# Designing a minibinder against fatty acid binding protein 5

The target is avian fatty acid binding protein 5: MAIDAFLGKWCLVSSEGFEEYMKELGVGMAMRKMGSMAKPDVYIIQDGDTITMKTESTFKTSQFSFKLGEKFEENTLDGRKTQTLVSLKDDGSLIQEQEWDGKKTTITRKLVDGQLVVECDMNGVKCVRVYQKA

The starting binder has 87 residues: GDEDSEEKVEELAEEIEEKAEQLAEDSKYPRRKFERKFEKIAKKGGDSAKLLELFKKNEETEEALEKRYEEIEELIEELEEEIAKQQ

The two are predicted to dock like this:
């Protein structure tokens, strides 16, 4: 399957720019502080065309299922309800586009040397979070 | 006044921290249980239907923890409103 390398459990090992990204998203100071302290684990599984991502933060679990190329409503960890589209690029990257209240942000997932690199972009404010395969 | 607002901010922050800490602690056992079930299925070839069933069941069993998080979110909103008054 085209996304087989993404499947499994991933543990956060580094984070840069996350507080700034959350601020650009409109996340309040208290929630940014809590989010910056979190070291989430991410599970990614697939059954047929359905992909499920589960994020276990210190304080909250988020889980959503989707099919590539089909928009869905996502309840994000930071409390947004977004119209979300996940697609697979030719280079193997997973591109997650979230739209809400006339705003949009892009989350790009790619595999680099066996690590899951998650790049977030909101209005040019960038964040990079790196996960190790568990 | 400002002193009342600062006291309220401190009280809310303390309540949030206490509830978040307890929620994190209460989440440890269910998360370890889920992780062990995940690993067992993965070691047996990672049957996708069994994995999906595990995820669906786990989401249902975490509902009570989710409601506790929603209570914390309400307190956080109140805290942020109170902080804004200090600006």
């Amino acid at each position: 399957m085209a996304i087989d390398a993404f499947l499994g459990k991933w543990c956060l090992v580094s984070s840069e720019g996350f507080e700034e990204y959350m601020k650009e998203l409109g996340v309040g100071m208290a929630m940014r502080k809590m989010g910056s302290m979190a070291k989430p684990d991410v599970y990614i599984i697939q059954d047929g065309d359905t992909i499920t991502m589960k994020t276990e933060s210190t304080f909250k679990t988020s889980q959503f299922s989707f099919k590539l190329g089909e928009k869905f409503e996502e309840n994000t960890l930071d409390g947004r309800k977004t119209q979300t589209l996940v697609s697979l690029k030719d280079d193997g990257s997973l591109i997650q586009e979230q739209e809400w209240d006339g705003k949009k942000t892009t989350i790009t997932r790619k595999l680099v040397d066996g690590q899951l690199v998650v790049e977030c972009d909101m209005n040019g404010v960038k964040c990079v979070r790196v996960y190790q395969k568990a | 006044g400002d002193e009342d607002s600062e006291e309220k901010v401190e009280e809310l922050a303390e309540e949030i921290e206490e509830k978040a800490e307890q929620l994190a602690e209460d989440s440890k056992y269910p998360r370890r249980k889920f992780e062990r079930k995940f690993e067992k299925i993965a070691k047996k070839g990672g049957d996708s239907a069994k994995l999906l069933e595990l995820f669906k069941k786990n989401e249902e069993t975490e509902e009570a923890l989710e409601k506790r998080y929603e209570e914390i979110e309400e307190l956080i909103e109140e805290l942020e409103e109170e902080i804004a008054k200090q600006q």

The site spans a face of the target's strands (including Tyr43, Ile45, Asp47 and Lys54), the loop carrying Phe59 and Lys60, and a helical patch around Ala30 and Met31. Two binder helices lie against it. All structures and binding effects here come from computation, not experiment.

Each design applies its swaps to the best design so far and is compared with it. Swaps always refer to binder residues.

## Across both binder helices

Binder Ala20 rests on target Phe59, Arg31 hydrogen-bonds to target Thr61 and the Ser57 backbone, and Asn58 hydrogen-bonds to target Lys54. Assume A20W, R31E and N58W are introduced. Is binding predicted to drop?

Yes, steeply, and no reliable pose emerges. The tryptophans may be too bulky, and Glu31 would put negative charge near target Glu56, but these effects cannot be separated.

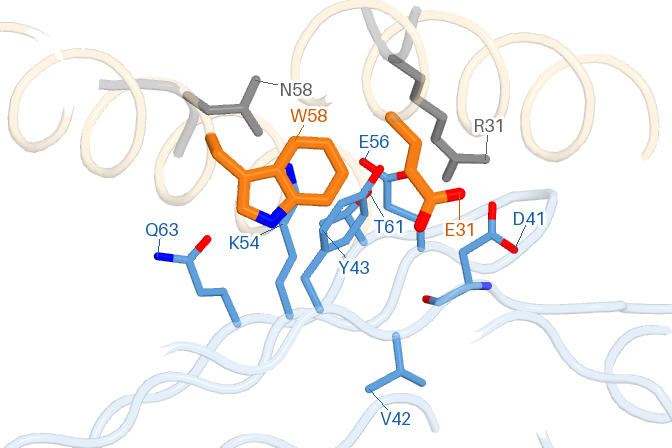
R31E and N58W are overlaid on the earlier pose near target Lys54, Glu56 and Thr61, with old side chains gray, new ones orange and target residues blue. These views use one predicted model apiece and draw its polar contacts as dashes; the text counts only contacts that most of the models share.

Binder Ala49 grazes target Asp47, while Glu80 hydrogen-bonds to the backbone of target Met29 and Ala30. Does the A49K, E80D variant enhance predicted binding?

Yes, and it becomes the best design so far. Lys49 forms a salt bridge with target Asp47. Asp80 keeps the backbone bonds with a shorter side chain, perhaps drawing the helices together: binder Ile76 and Leu79 now reach target Ala30, and Ile83 reaches Met29, though binder Ala24 leaves target Phe59. Either swap could account for the gain.

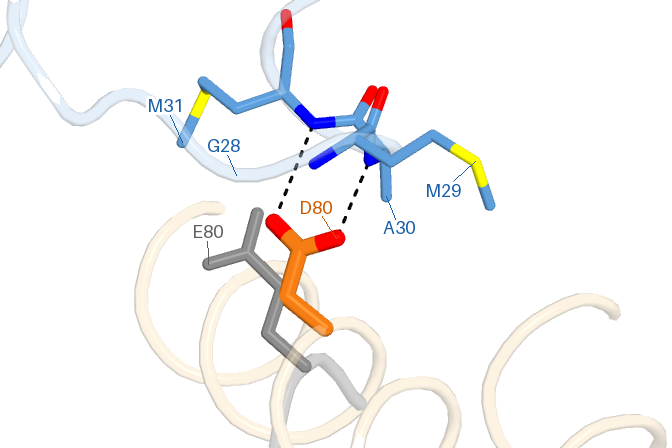
E80D is shown beside target Gly28, Met29, Ala30 and Met31.

Neither binder Glu66 nor Glu77 makes lasting contact with the target. Evaluate E66N with E77F: is the predicted binder better, worse or equivalent?

Equivalent, so neither swap is kept. Asn66 hydrogen-bonds to the backbone of target Thr61, and Phe77 lies against target Met31. New contacts do not automatically bring a predicted gain.

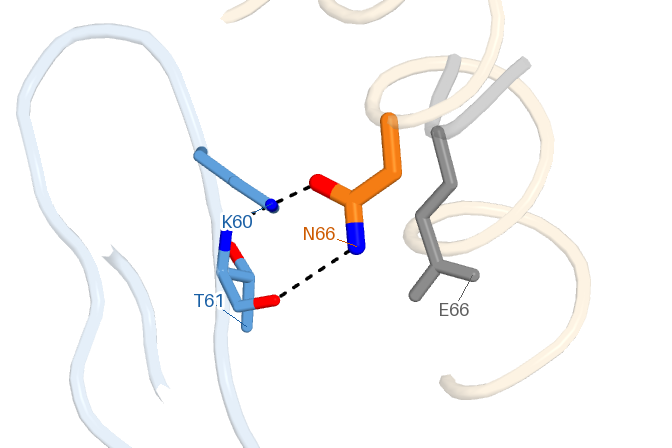
E66N is shown with target Lys60 and Thr61.

Binder Gln22 is clear of the target, Leu52 leans on target Asp47, and Glu73 forms a salt bridge with target Lys60. Your budget covers only variants predicted to improve binding. Does Q22K, L52V, E73Q qualify?

It doesn't; predicted binding is flat. Lys22 stays clear, Val52 still touches target Asp47, and Gln73 trades the salt bridge for contact with target Met31. That bridge appears dispensable.

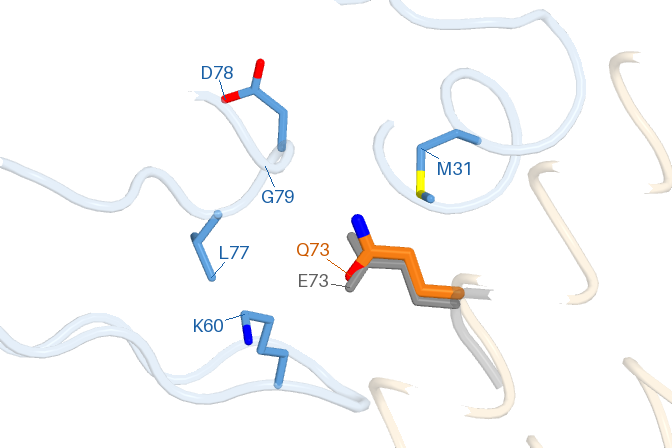
E73Q is shown near target Met31 and Lys60.

## The strand face and its neighboring loop

Binder Ser48 hydrogen-bonds to target Asp47, Glu59 touches target Gln63, and Glu62 pairs with target Lys54 close to the like-charged Glu56. Suppose S48A, E59D and E62D are made. Does predicted binding fall?

Yes, sharply, and the binder cannot be placed with confidence. Alanine lacks the hydroxyl that bonds to target Asp47, a plausible cause, although the two shortened acids may also matter.

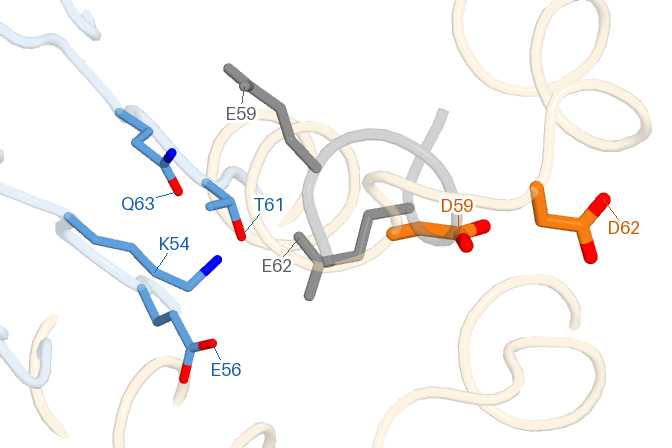
E62D and E59D are overlaid on the earlier pose near target Lys54, Glu56, Thr61 and Gln63.

Binder Leu51 sits against target Ile45, and Glu63 has no regular partner on the target. Is the L51F, E63N variant predicted to strengthen binding?

No, it is predicted to weaken it. Phe51 still meets target Ile45, as binder Phe38 now does, but binder Phe55 loses target Gln63. Asn63 stays out of contact. The larger ring may disturb a snug hydrophobic cluster.

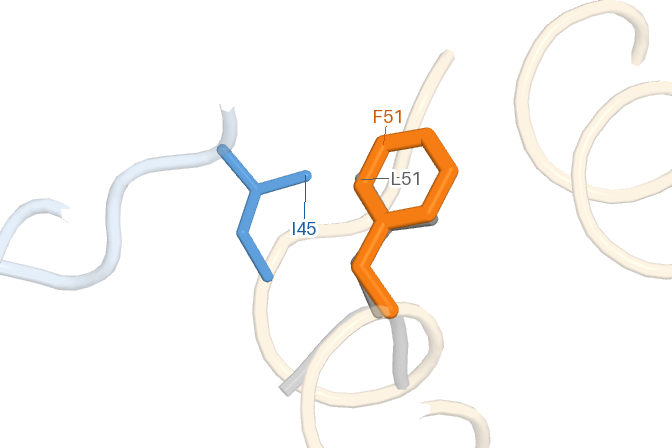
L51F is shown beside target Ile45.

Binder Arg31 lies along target Glu56 and bonds to Ser57 and Thr61, while Tyr69 rests on target Phe59 and Lys60. How is R31L with Y69W expected to bind: better, worse or the same?

Much worse. Leu31 still touches target Glu56 but cannot make the hydrogen bonds. Trp69 keeps its contacts and adds target Met34. Losing arginine's polar anchoring is the likelier explanation, though tryptophan's bulk could contribute.

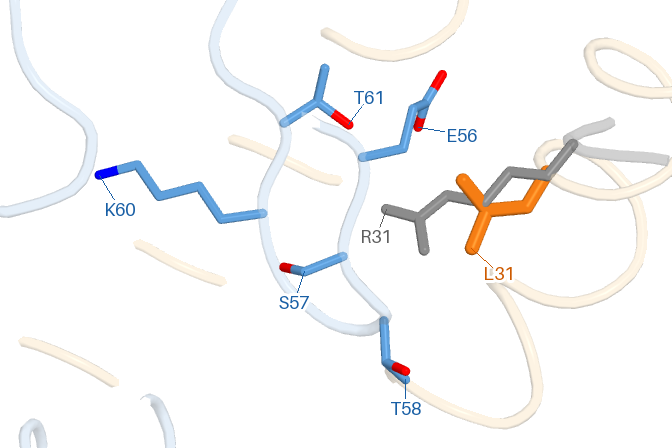
R31L is shown with target Glu56, Ser57, Thr58, Lys60 and Thr61.

## The helical patch and the polar contacts

Binder Glu73 pairs with target Lys60, and Asp80 bonds to the backbone of target Met29 and Ala30. If only predicted improvements are worth making, does E73Q with D80N qualify?

It doesn't; predicted binding goes down. Neither new residue holds a contact, and binder Leu79 and Ile83 come off the target's helix, although Ala24 and Tyr69 gain contacts. E73Q was tolerated earlier, which points to D80N. Backbone NH groups at the start of a helix attract negative charge, so a neutral amide probably caps it less well.

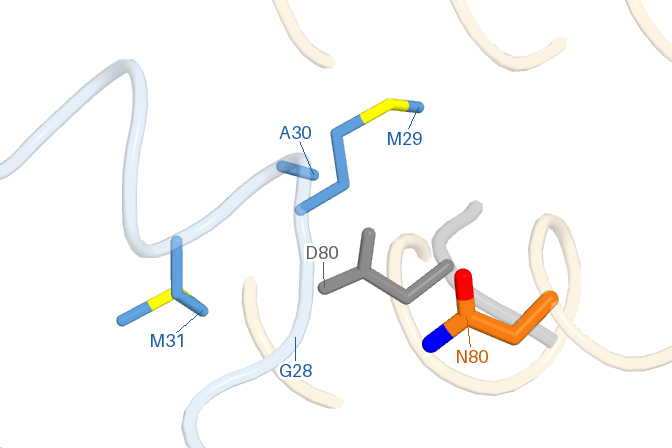
D80N is shown beside target Gly28, Met29, Ala30 and Met31.

Binder Tyr69 covers target Phe59 and Lys60, Leu79 touches target Ala30, and Asp80 caps that same helix. Assume Y69L, L79F and D80H are introduced. Is binding predicted to drop?

Yes, heavily, with no dependable pose. Histidine removes the capping charge, leucine removes an aromatic ring, and phenylalanine adds bulk beside the cap. Any of them could be responsible.

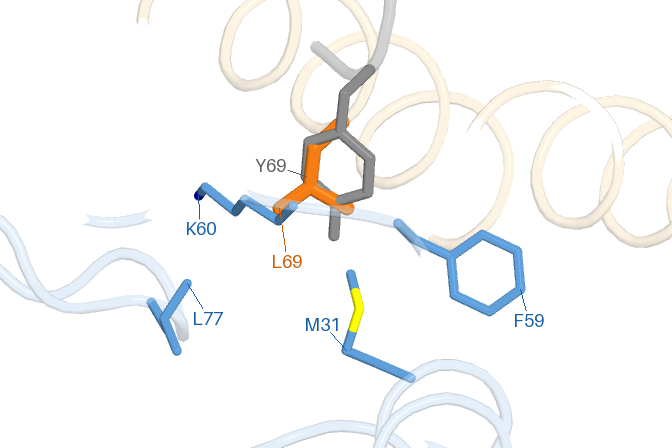
Y69L is overlaid on the earlier pose near target Met31, Phe59 and Lys60.

Binder Ser48 bonds to target Asp47, whereas Glu66 and Glu70 have no stable target contacts. Does the S48A, E66N, E70D variant enhance predicted binding?

No, predicted binding collapses and the pose is uncertain. E66N did no evident harm before, and position 70 is off the interface, so suspicion falls again on the missing serine hydroxyl.

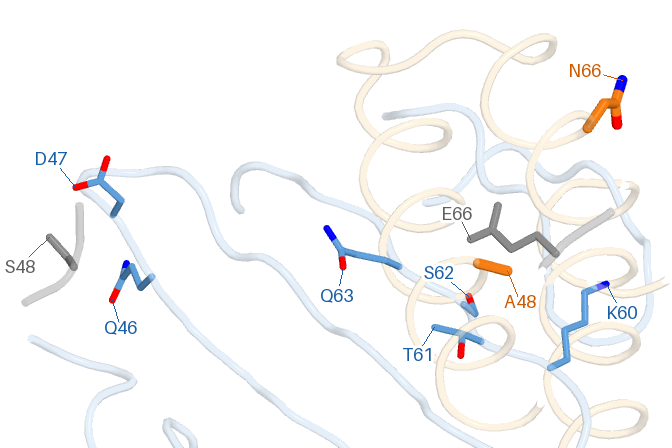
S48A and E66N are overlaid on the earlier pose near target Asp47, Lys60 and Thr61.

## Along the binder's second helix

Binder Glu62 forms a salt bridge with target Lys54 near Glu56, while Glu66 and Glu77 remain unpartnered. Evaluate E62D, E66N and E77F together: is the prediction better, worse or equivalent?

Better, and all three swaps enter the best design so far. Asp62 keeps the salt bridge, remains near target Glu56 and now touches Thr61. Asn66 bonds to the backbone of that threonine, and Phe77 meets target Met31. Binder Glu73 loses its bridge to target Lys60.

E66N and E77F by themselves left the prediction level, so E62D makes the difference in this combination. The shorter acid may fit more closely against the strand. Whether it needs the other two swaps is unknown.

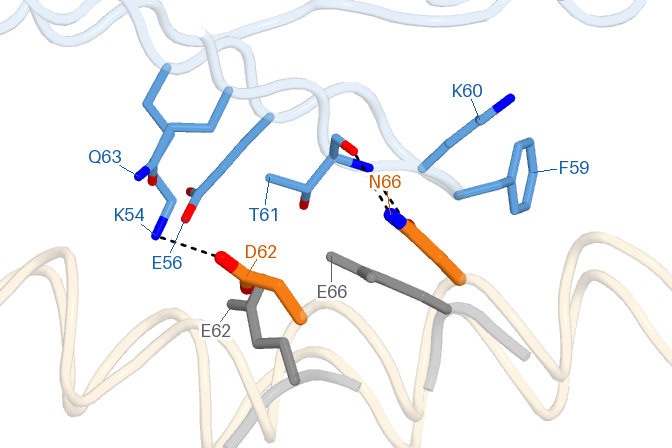
E62D and E66N are shown with target Lys54, Glu56, Lys60 and Thr61.

Binder Glu73 now touches target Met31, and Ile76 nestles against target Ala30, Met31 and Met34. On a budget reserved for predicted gains, does E73L with I76M qualify?

It doesn't; predicted binding declines. Both new residues keep the same partners, and binder Leu23 and Asn66 even gain contacts with the target's loop. The contacts don't explain this loss.

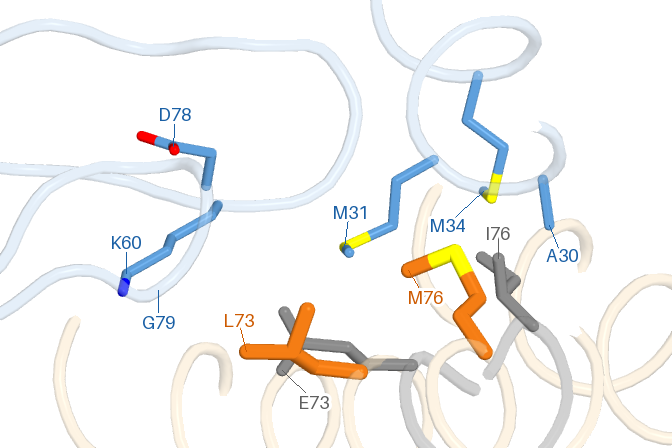
I76M and E73L are shown near target Ala30, Met31, Met34 and Lys60.

Binder Leu52 leans on target Asp47, and Asn58 now only brushes target Lys54. Suppose L52V and N58H are made. Is binding expected to fall?

No, it is predicted to stay about level, and the swaps are set aside. Each new residue behaves like the old one, while binder Phe38 gains target Ile45 and Phe55 loses target Gln63. Both positions seem to allow some variation.

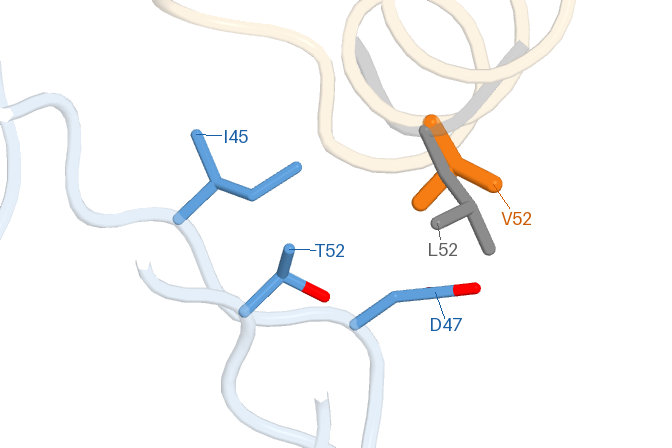
L52V is shown with target Ile45, Asp47 and Thr52.

## Around target Ile45 and Asp47

Binder Lys33 has no steady partner on the target, Ser48 bonds to target Asp47, and Leu51 contacts target Ile45. Does the K33E, S48A, L51F variant improve predicted binding?

No, it greatly reduces it, and no convincing pose is found. S48A and L51F have each appeared in designs predicted to be weaker. Together they may spoil both the polar and hydrophobic fit at this end.

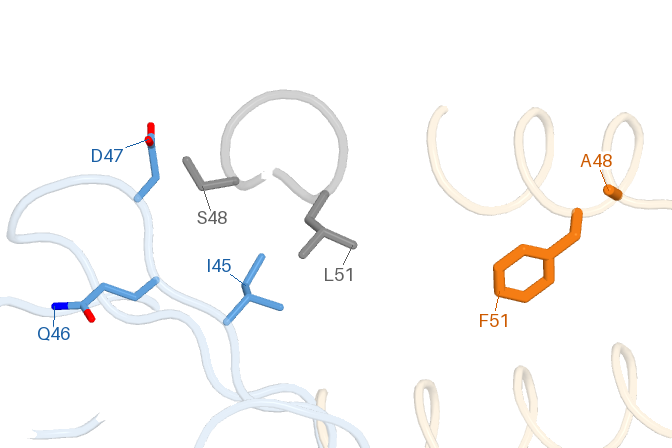
S48A and L51F are overlaid on the earlier pose near target Ile45, Gln46 and Asp47.

Binder Lys49 forms a salt bridge with target Asp47, and Leu79 touches target Ala30. Is K49H with L79I predicted to be better, worse or equivalent?

Far worse, with no trustworthy pose. Histidine is shorter than lysine and mostly uncharged, so the bridge is probably lost. Yet the starting design held a pose with alanine here, so histidine's shape or the branching of Ile79 may also matter.

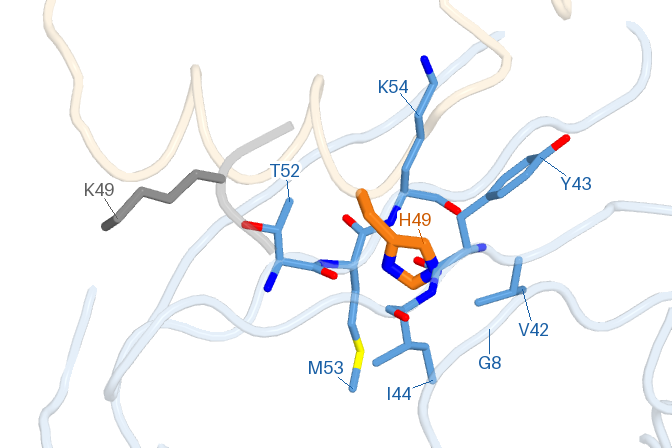
K49H is overlaid on the earlier pose, with target Tyr43, Ile44, Thr52 and Lys54 drawn.

Binder Ala20 rests on target Phe59, Leu51 contacts target Ile45, and Glu59 skims target Gln63. You can afford only predicted improvements. Does A20L, L51F, E59D qualify?

It doesn't; predicted binding drops sharply and the binder adopts a different pose. Leu20 now touches target Met29, while Phe51 and Asp59 lose contact. Larger side chains at 20 and 51 may not fit the original arrangement, though no swap is isolated.

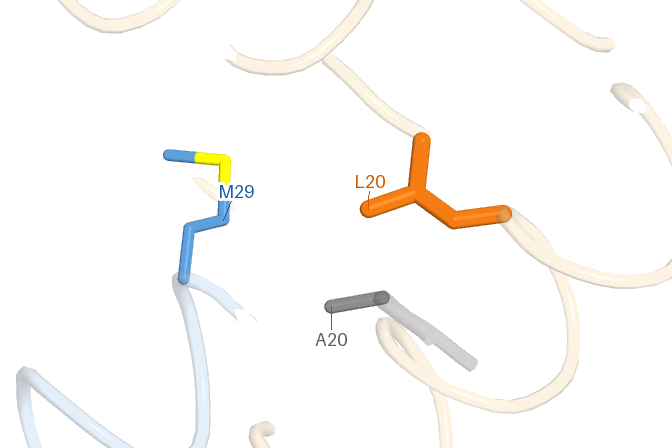
A20L is shown beside target Met29, with the old binder laid onto the new pose.

Binder Ser48 and Leu52 both contact target Asp47, the serine through a hydrogen bond, and Glu73 touches target Met31. Assume S48A, L52V and E73Q are introduced. Is binding predicted to drop?

Yes, severely, and again the pose is unresolved. L52V and E73Q were tolerated together on an earlier background, which makes S48A the likely cause. Every design carrying it has lost a reliable pose.

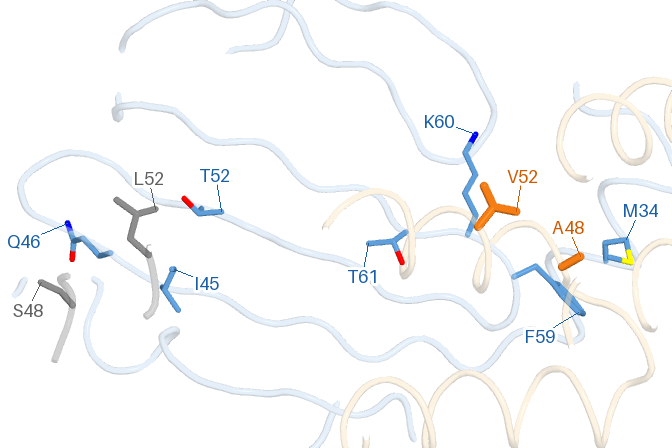
L52V and S48A are overlaid on the earlier pose, with target Ile45, Gln46 and Thr52 among the residues drawn.

## What the target wants

The best design overall carries A49K, E62D, E66N, E77F and E80D: GDEDSEEKVEELAEEIEEKAEQLAEDSKYPRRKFERKFEKIAKKGGDSKKLLELFKKNEETDEALNKRYEEIEELIFELDEEIAKQQ

Its interface is modelled with confidence, and it is predicted to bind better than the start.

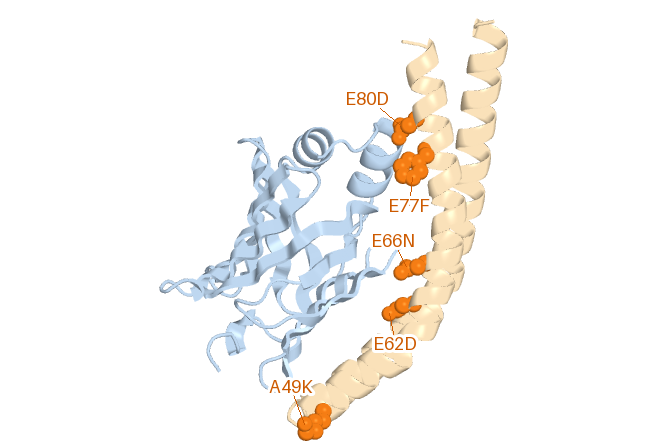
The final complex shows the target in pale blue, the binder in pale orange and the changed side chains as orange spheres.

The predictions favor polar anchors spread across the site. Binder Ser48 supplies a hydroxyl to target Asp47, with Lys49 adding positive charge. Binder Arg31 bonds to the target's Ser57–Thr61 stretch. Short acids suit binder position 62, facing target Lys54, and position 80, capping the target helix at Met29.

Between these anchors, the favored design keeps close hydrophobic packing. Binder Phe34, Phe38, Leu51 and Phe55 cover target Tyr43 and Ile45, although the phenylalanines were never varied. Binder Ala20 and Tyr69 meet target Phe59, while Ile76, Phe77, Leu79 and Ile83 lie on the helical patch. Binder positions 52, 58 and 73 tolerate some substitutions.

The predictions argue against removing the hydroxyl at 48, the arginine at 31 or the negative charge at 80, and against enlarging 20 or 51. Because the swaps came in groups, these preferences are inferences, best supported at positions 48, 62 and 80.